A nanobody against a C-type lysozyme inhibitor domain-containing protein

How does a binder hold on to a surface where exposed backbone, hydrophobic groups and charges all sit side by side? Backbone needs hydrogen-bond partners in the right geometry, hydrophobic groups need covering, and charges are costly to bury without a partner. That was the problem posed by this site, made largely of strands and loops, on a C-type lysozyme inhibitor domain-containing protein from Alphaproteobacteria.

Here is the target sequence: MAPLALSACASTQTVLSRPATEVYRTDLSVNKVAFCLANKNNVAVLDQDDGAKIVLLKNGYRAVSKAFTIYPDGRGSRVEVRDGFKTLGGIWKQCVLPARGA

And here is the starting binder, a nanobody of 125 residues: EVQLVESGGGLVQPGGSLRLSCAASRFTFSSYFMYWVRQAPGKGLEWVSEINQSGGSTKYPDSVKGRFTISRDNAKNTLYLQMNSLRPEDTAVYYCAAYEYEEYPGVYVSTLAYRGQGTLVTVSS

Folding the sequences together gives this model.
Amino acid sequence: MAPLALSACASTQTVLSRPATEVYRTDLSVNKVAFCLANKNNVAVLDQDDGAKIVLLKNGYRAVSKAFTIYPDGRGSRVEVRDGFKTLGGIWKQCVLPARGA
Amino acid sequence: EVQLVESGGGLVQPGGSLRLSCAASRFTFSSYFMYWVRQAPGKGLEWVSEINQSGGSTKYPDSVKGRFTISRDNAKNTLYLQMNSLRPEDTAVYYCAAYEYEEYPGVYVSTLAYRGQGTLVTVSS
Repeated sequence: MAPLALSACASTQTVLSRPATEVYRTDLSVNKVAFCLANKNNVAVLDQDDGAKIVLLKNGYRAVSKAFTIYPDGRGSRVEVRDGFKTLGGIWKQCVLPARGA
Repeated sequence: EVQLVESGGGLVQPGGSLRLSCAASRFTFSSYFMYWVRQAPGKGLEWVSEINQSGGSTKYPDSVKGRFTISRDNAKNTLYLQMNSLRPEDTAVYYCAAYEYEEYPGVYVSTLAYRGQGTLVTVSS
């Protein structure tokens, strides 16, 4: 059994209270980033009052492993990534990194 | 030991102003992007401002744009946040944070290096 579940008694509130570990700036709109993250991870998007969107990735024990807060930044987005704990995968990076060959 | 120490918080009436400072030591302050973030009671951390290494680029979320101004003095290793037209919803603990900056074609990434312990701002009648 992976010990990460024990260290990740990380509720949504707890993870969102941590400083962002990485911040990405991308030309993709808020909706495009949020939709990509939600679809690739089969999770929902949560809307915020300030126009930001939140996407939460949870592990098999329902603890938050990563949280994404996506803010408008001109026509693009500022994406804050918060870790609940270190994860073993990273397919979400496809949603925030530029296409190859920019 | 790297240190970021925030100061300048306090009690202020709505419509008032405060200037926060963040004193940095024991790292190369001028090499880092600096951020102000805040946490209101019962809320997550919300970014409030970002400034690049030289101070030539600043960014703000819509919630504070036009009211808050980030600045830095690299000779004094100090980060500032001027907060004007304060509102009760600005009540929070404010933290400064240092981020390492990396660039790729078409994207920029900032990675958290250090954060301070915070200073409390209360906006209340």

Residues are numbered sequentially along each chain, with no antibody numbering scheme. Every structure and every effect I describe came from a model's prediction, and none was measured.

In the starting model, the binder's CDR3 loop ran along the target strand from Thr21 to Arg25, pairing backbone with backbone. Residues from CDR1, CDR2 and the framework met a charged face that included the target's Asp73 and Arg78, while other framework residues lay against its Gln13 to Pro19 stretch. Each mutant was made from the best design so far and compared with it.

The first mutant carried Y108D, in CDR3, and predicted binding deteriorated sharply. The binder's Tyr108 had paired its backbone with that of the target's Arg25 and packed against the same residue. With aspartate, the model found no reliable way to dock the binder. An acid near an arginine may sound attractive, but I would infer that the broad aromatic ring offered something that a small charged group could not.

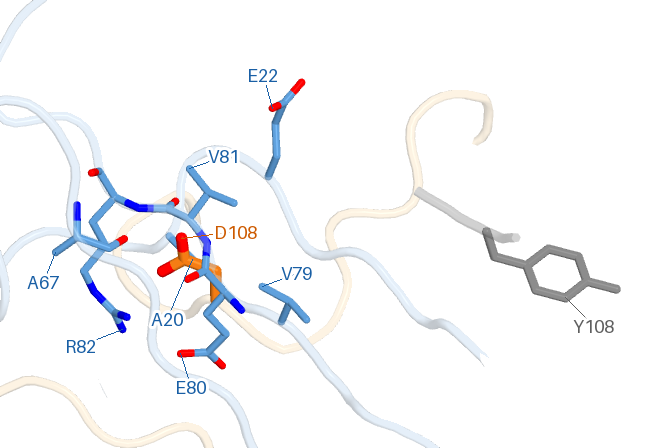
Y108D laid onto the earlier design's pose, with the old side chain in gray, the new one in orange and target residues, including Ala20, Glu22, Glu80 and Arg82, in blue. Here and below, any dashes link polar atoms that lie close in one sampled model; some don't hold up in repeat predictions, and the text doesn't count them.

Next came L112F, further along CDR3. Per the model, it probably impaired recognition of the target severely. The binder's Leu112 had rested against the target's Pro19 and Thr21, with a backbone hydrogen bond to the latter. The mutant had no dependable pose. Phenylalanine is hydrophobic too, so the trouble may have been shape, with a larger, flat ring fitting poorly where a branched chain had sat.

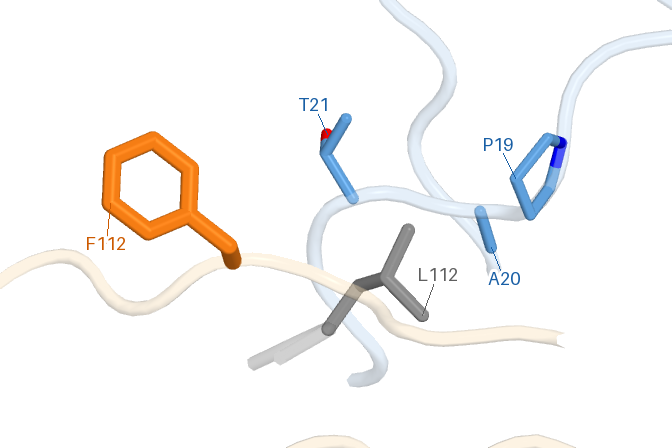
L112F laid onto the earlier design's pose, with the target's Pro19, Ala20 and Thr21.

The CDR3 edit V107G improved predicted affinity for the target. The binder's Val107 had packed against the target's Leu97 and Pro98, whereas glycine only grazed the target's Arg25. That sounds like a loss, but elsewhere the binder's Tyr104 gained a contact with Leu97. Removing the branched valine may have given the loop the room or flexibility to bring that ring onto the hydrophobic patch. This mutant became the best design so far, and V107G was carried forward.

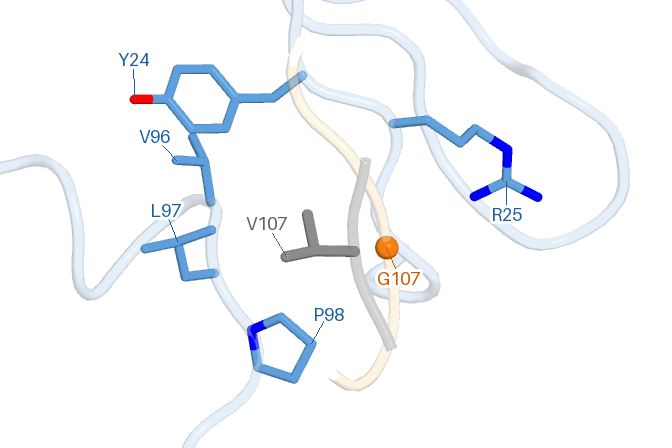
V107G, with the target's Tyr24, Arg25, Val96, Leu97 and Pro98.

For K59N, in CDR2, the short version was that binding was predicted to be much worse. The binder's Lys59 had formed a salt bridge with the target's Asp73, although it also sat near the positive charge of the target's Arg25. Asparagine made no consistent contact at all. The binder also lost the packing of its Tyr35 on the target's Arg78, and of its Trp47 on the target's Glu80. The salt bridge was apparently worth more than any relief from repulsion, and it may have steadied the neighboring contacts.

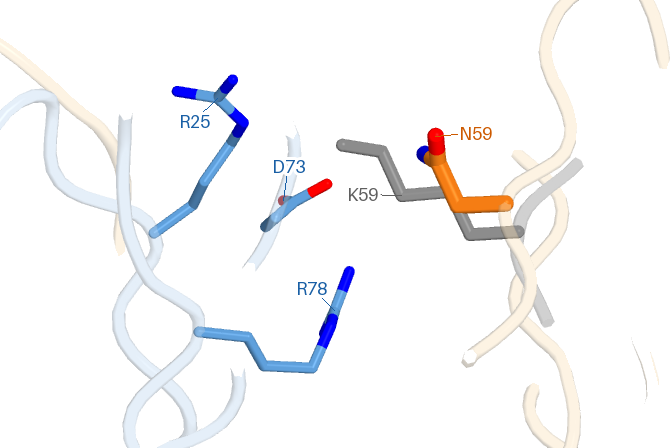
K59N, with the target's Arg25, Asp73 and Arg78.

The predicted effect of Y35H, in CDR1, judged against the best design so far, was an improvement in binding. The binder's Tyr35 had been leaning on the target's Arg78. Histidine hydrogen-bonded to that arginine and packed against the target's Val23. Elsewhere, the binder's Lys43 regained a backbone hydrogen bond with the target's Gln13 and its Pro61 met the target's Tyr71, though its Trp47 lost contact with the target's Glu80. A neutral histidine has a ring nitrogen that can accept a hydrogen bond from arginine, which plausibly suited this spot. Y35H was kept alongside V107G.

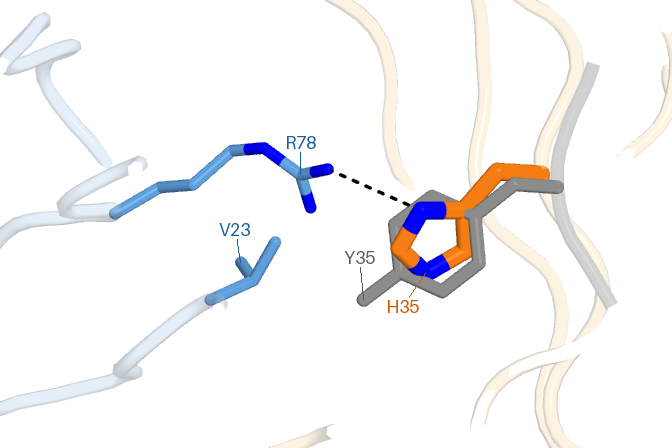
Y35H, with the target's Val23 and Arg78.

Y108D was then tried on this new background, and modelled binding deteriorated greatly. The binder's Tyr108 had still been lying against the target's Arg25 and sharing a backbone hydrogen bond with it, and aspartate again left the model unsure where the binder belonged. The gains elsewhere did not seem to have made the tyrosine dispensable.

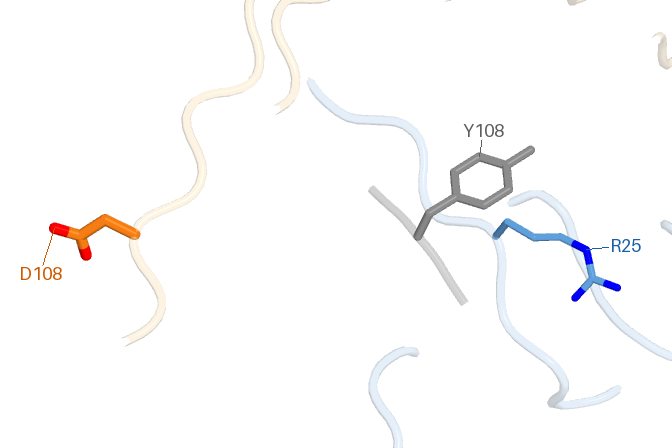
Y108D laid onto the earlier design's pose, with the target's Arg25.

The next mutant carried P105R, in CDR3. According to the model, it probably did serious harm to recognition. The binder's Pro105 had packed against the target's Arg100, and with arginine in its place no convincing complex emerged. The edit put a positive charge near another and also removed proline's restraint on the loop. Either could have been responsible.

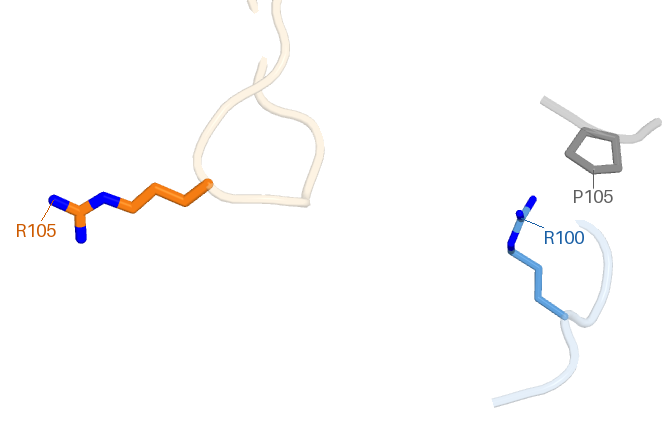
P105R laid onto the earlier design's pose, with the target's Arg100.

One residue along, G106A greatly weakened predicted affinity. The binder's Gly106 had made a backbone-to-backbone hydrogen bond with Asp27, in a target loop. The alanine mutant could not be placed with any certainty. Alanine adds only a methyl group and keeps the backbone atoms needed for that bond, so the contacts alone did not explain so large a drop.

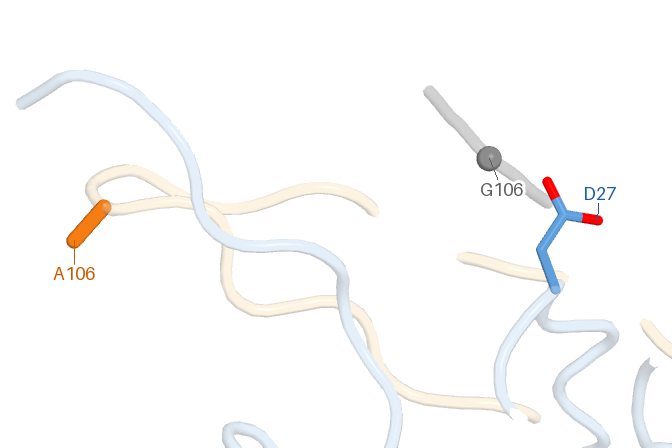
G106A laid onto the earlier design's pose, with the target's Asp27.

For Y99W, near the start of CDR3, the prediction in brief was far worse binding. The binder's Tyr99 had hydrogen-bonded to the backbone of the target's Ala20 while packing against its Val23. Tryptophan gave no trustworthy pose. It is aromatic, but it is bulkier and lacks the hydroxyl, so it probably could not do both jobs from the same position.

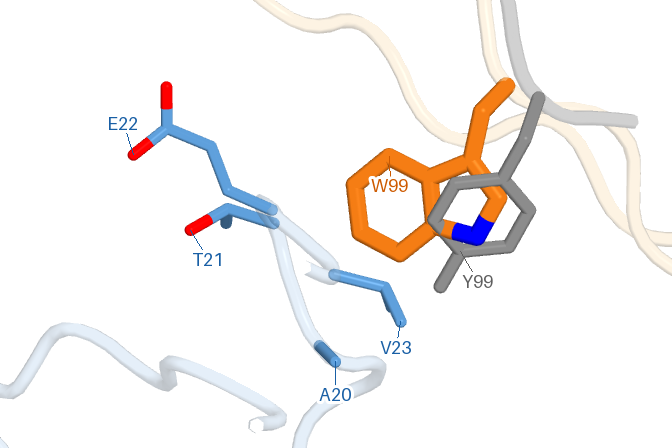
Y99W laid onto the earlier design's pose, with the target's Ala20, Thr21, Glu22 and Val23.

The computed effect of L112H, set against the best design so far, was a large reduction in binding. Where the binder's leucine had covered the target's Pro19 and Thr21 and paired with the Thr21 backbone, histidine produced no settled arrangement. A polar ring had now fared as poorly as a hydrophobic one, which suggested that this CDR3 position favored leucine's aliphatic shape.

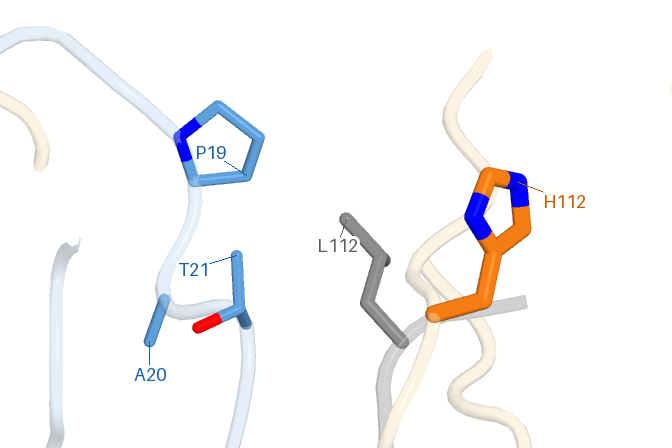
L112H laid onto the earlier design's pose, with the target's Pro19, Ala20 and Thr21.

After Y99R, predicted binding of the target fell steeply. No reliable pose remained to show anything replacing the tyrosine's contacts with the target's Ala20 and Val23. Arginine can donate hydrogen bonds to a backbone, but it is flexible and charged, and was presumably a poor substitute for a ring lying against valine.

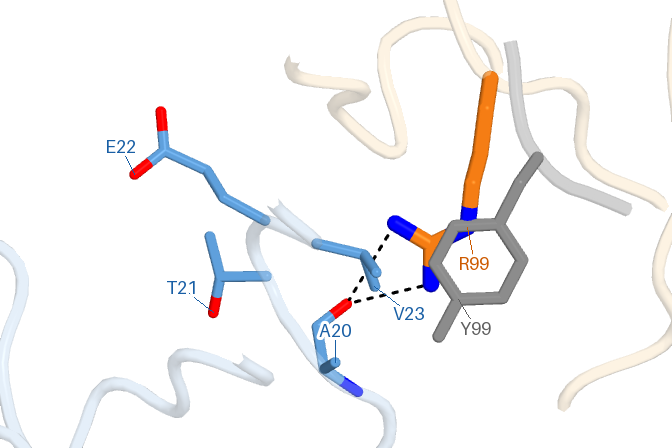
Y99R, with the target's Ala20, Thr21, Glu22 and Val23.

Then came Y104G, in CDR3, which in the model's view probably impaired recognition heavily. In the best design so far, the binder's Tyr104 nestled against the target's Tyr24, Leu97 and Pro98. Glycine removed the whole side chain, and the docking became uncertain. This fitted the idea that the ring had become an anchor on the patch once contacted by the binder's Val107, although extra looseness in the loop may have contributed.

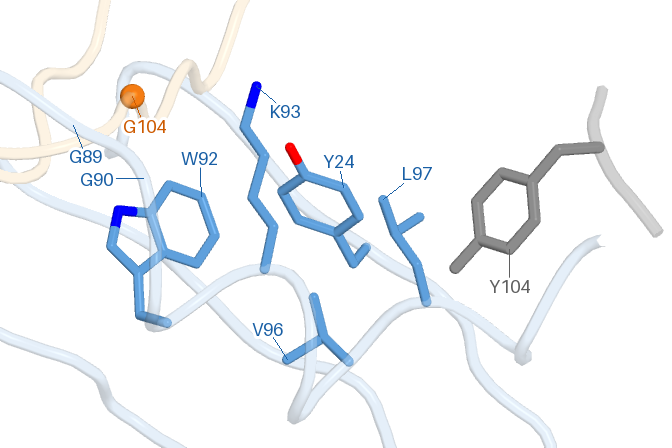
Y104G laid onto the earlier design's pose, with target residues including Tyr24, Trp92, Val96 and Leu97.

G106H left predicted affinity about where it was. The backbone hydrogen bond from the binder's Gly106 to the target's Asp27 was gone, and histidine only brushed the target's Arg25, Thr26 and Asp27. Think back to alanine at this position: we cannot say that there was no room for a side chain, or that the hydrogen bond was essential. Why the larger residue was tolerated remained unexplained. The edit was not carried forward.

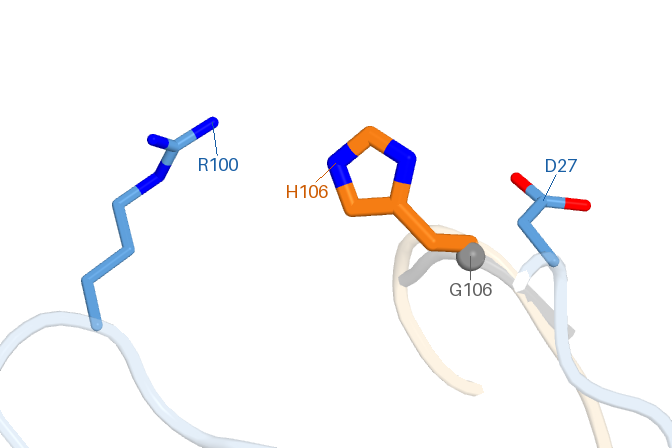
G106H, with the target's Asp27 and Arg100.

For T111S, also in CDR3, the short answer was likely no change in predicted binding. Threonine and serine both made only glancing contact with the target's Thr21 and Glu22, so the methyl group that distinguishes them seemed to contribute little. The binder kept Thr111.

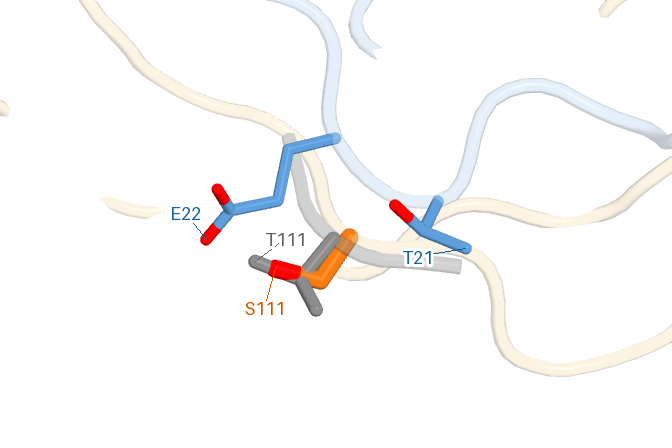
T111S, with the target's Thr21 and Glu22.

The expected effect of Y99I, relative to the best design so far, was a major reduction in binding. The model could not settle on a complex. Isoleucine might in principle pack against the target's Val23, but its side chain cannot hydrogen-bond to the backbone of the target's Ala20. Taken with tryptophan and arginine, it suggested that this position needed tyrosine's particular combination of ring, reach and hydroxyl.

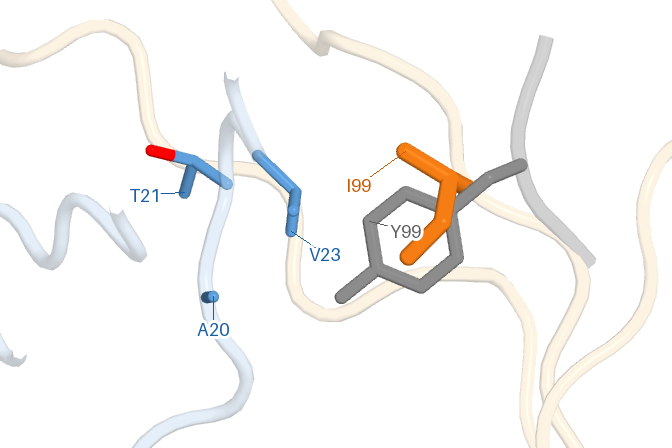
Y99I laid onto the earlier design's pose, with the target's Ala20, Thr21 and Val23.

With Y104D, computed binding deteriorated drastically. The binder's tyrosine had covered the target's Tyr24, Leu97 and Pro98, and the aspartate mutant had no well-defined pose. Like glycine, aspartate offers little hydrophobic surface, and its charge would be costly to bury there. Loss of the ring's packing was the simplest reading of both results.

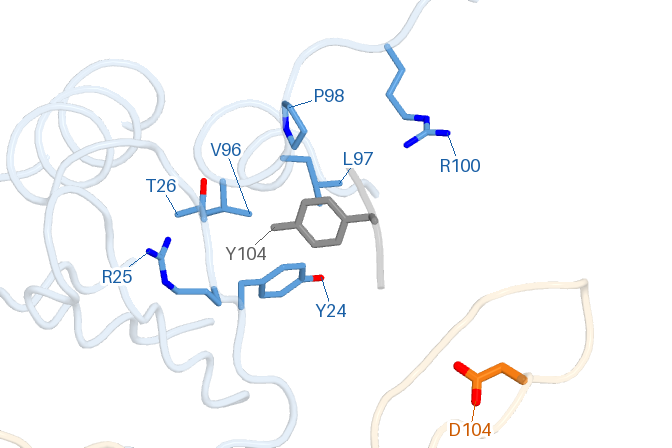
Y104D laid onto the earlier design's pose, with target residues including Tyr24, Leu97, Pro98 and Arg100.

The best design overall therefore carried Y35H and V107G. Its predicted binding ranked far above that of the start, and the model was moderately confident of its interface.

Here is its sequence: EVQLVESGGGLVQPGGSLRLSCAASRFTFSSYFMHWVRQAPGKGLEWVSEINQSGGSTKYPDSVKGRFTISRDNAKNTLYLQMNSLRPEDTAVYYCAAYEYEEYPGGYVSTLAYRGQGTLVTVSS

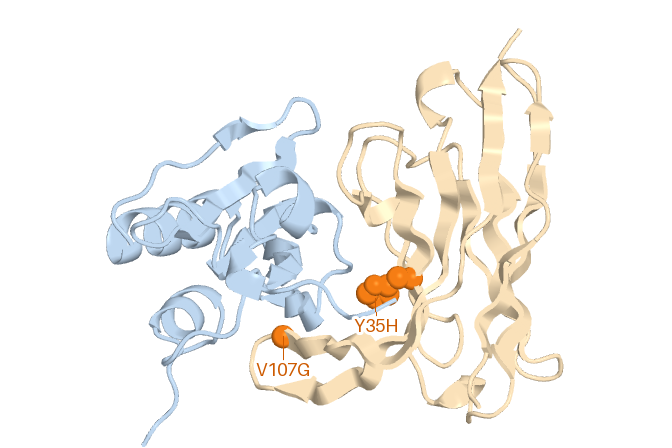
The whole final complex, with the target in pale blue, the binder in pale orange and the positions of Y35H and V107G as orange spheres.

So what did this target want from a binder? The predictions favored a CDR3 that paired with the target's strand, through the backbones of the binder's Tyr108, Ser110 and Leu112 and the target's Arg25, Val23 and Thr21, respectively. Around that pairing, they favored tyrosine at binder position 99 to combine packing with a hydrogen bond, tyrosine at 108 to lie against arginine, and an aliphatic leucine at 112. They also favored the binder's Tyr104 on the target's Tyr24, Leu97 and Pro98, with proline at 105 and glycine in preference to valine at 107.

On the charged face, the predictions favored histidine at binder position 35 as a hydrogen-bond partner for the target's Arg78, and lysine at 59 for a salt bridge with the target's Asp73. Framework residues such as the binder's Leu45 and Trp47 also lay in the interface, but no mutant tested them.

The edits to avoid, by these predictions, were aspartate at binder position 104 or 108, glycine at 104, arginine at 105, a ring at 112, neutral asparagine at 59 and any of the replacements tried at 99. Position 111 tolerated serine, while 106 accepted histidine but not alanine, a reminder that size alone was a poor guide to what the model would favor.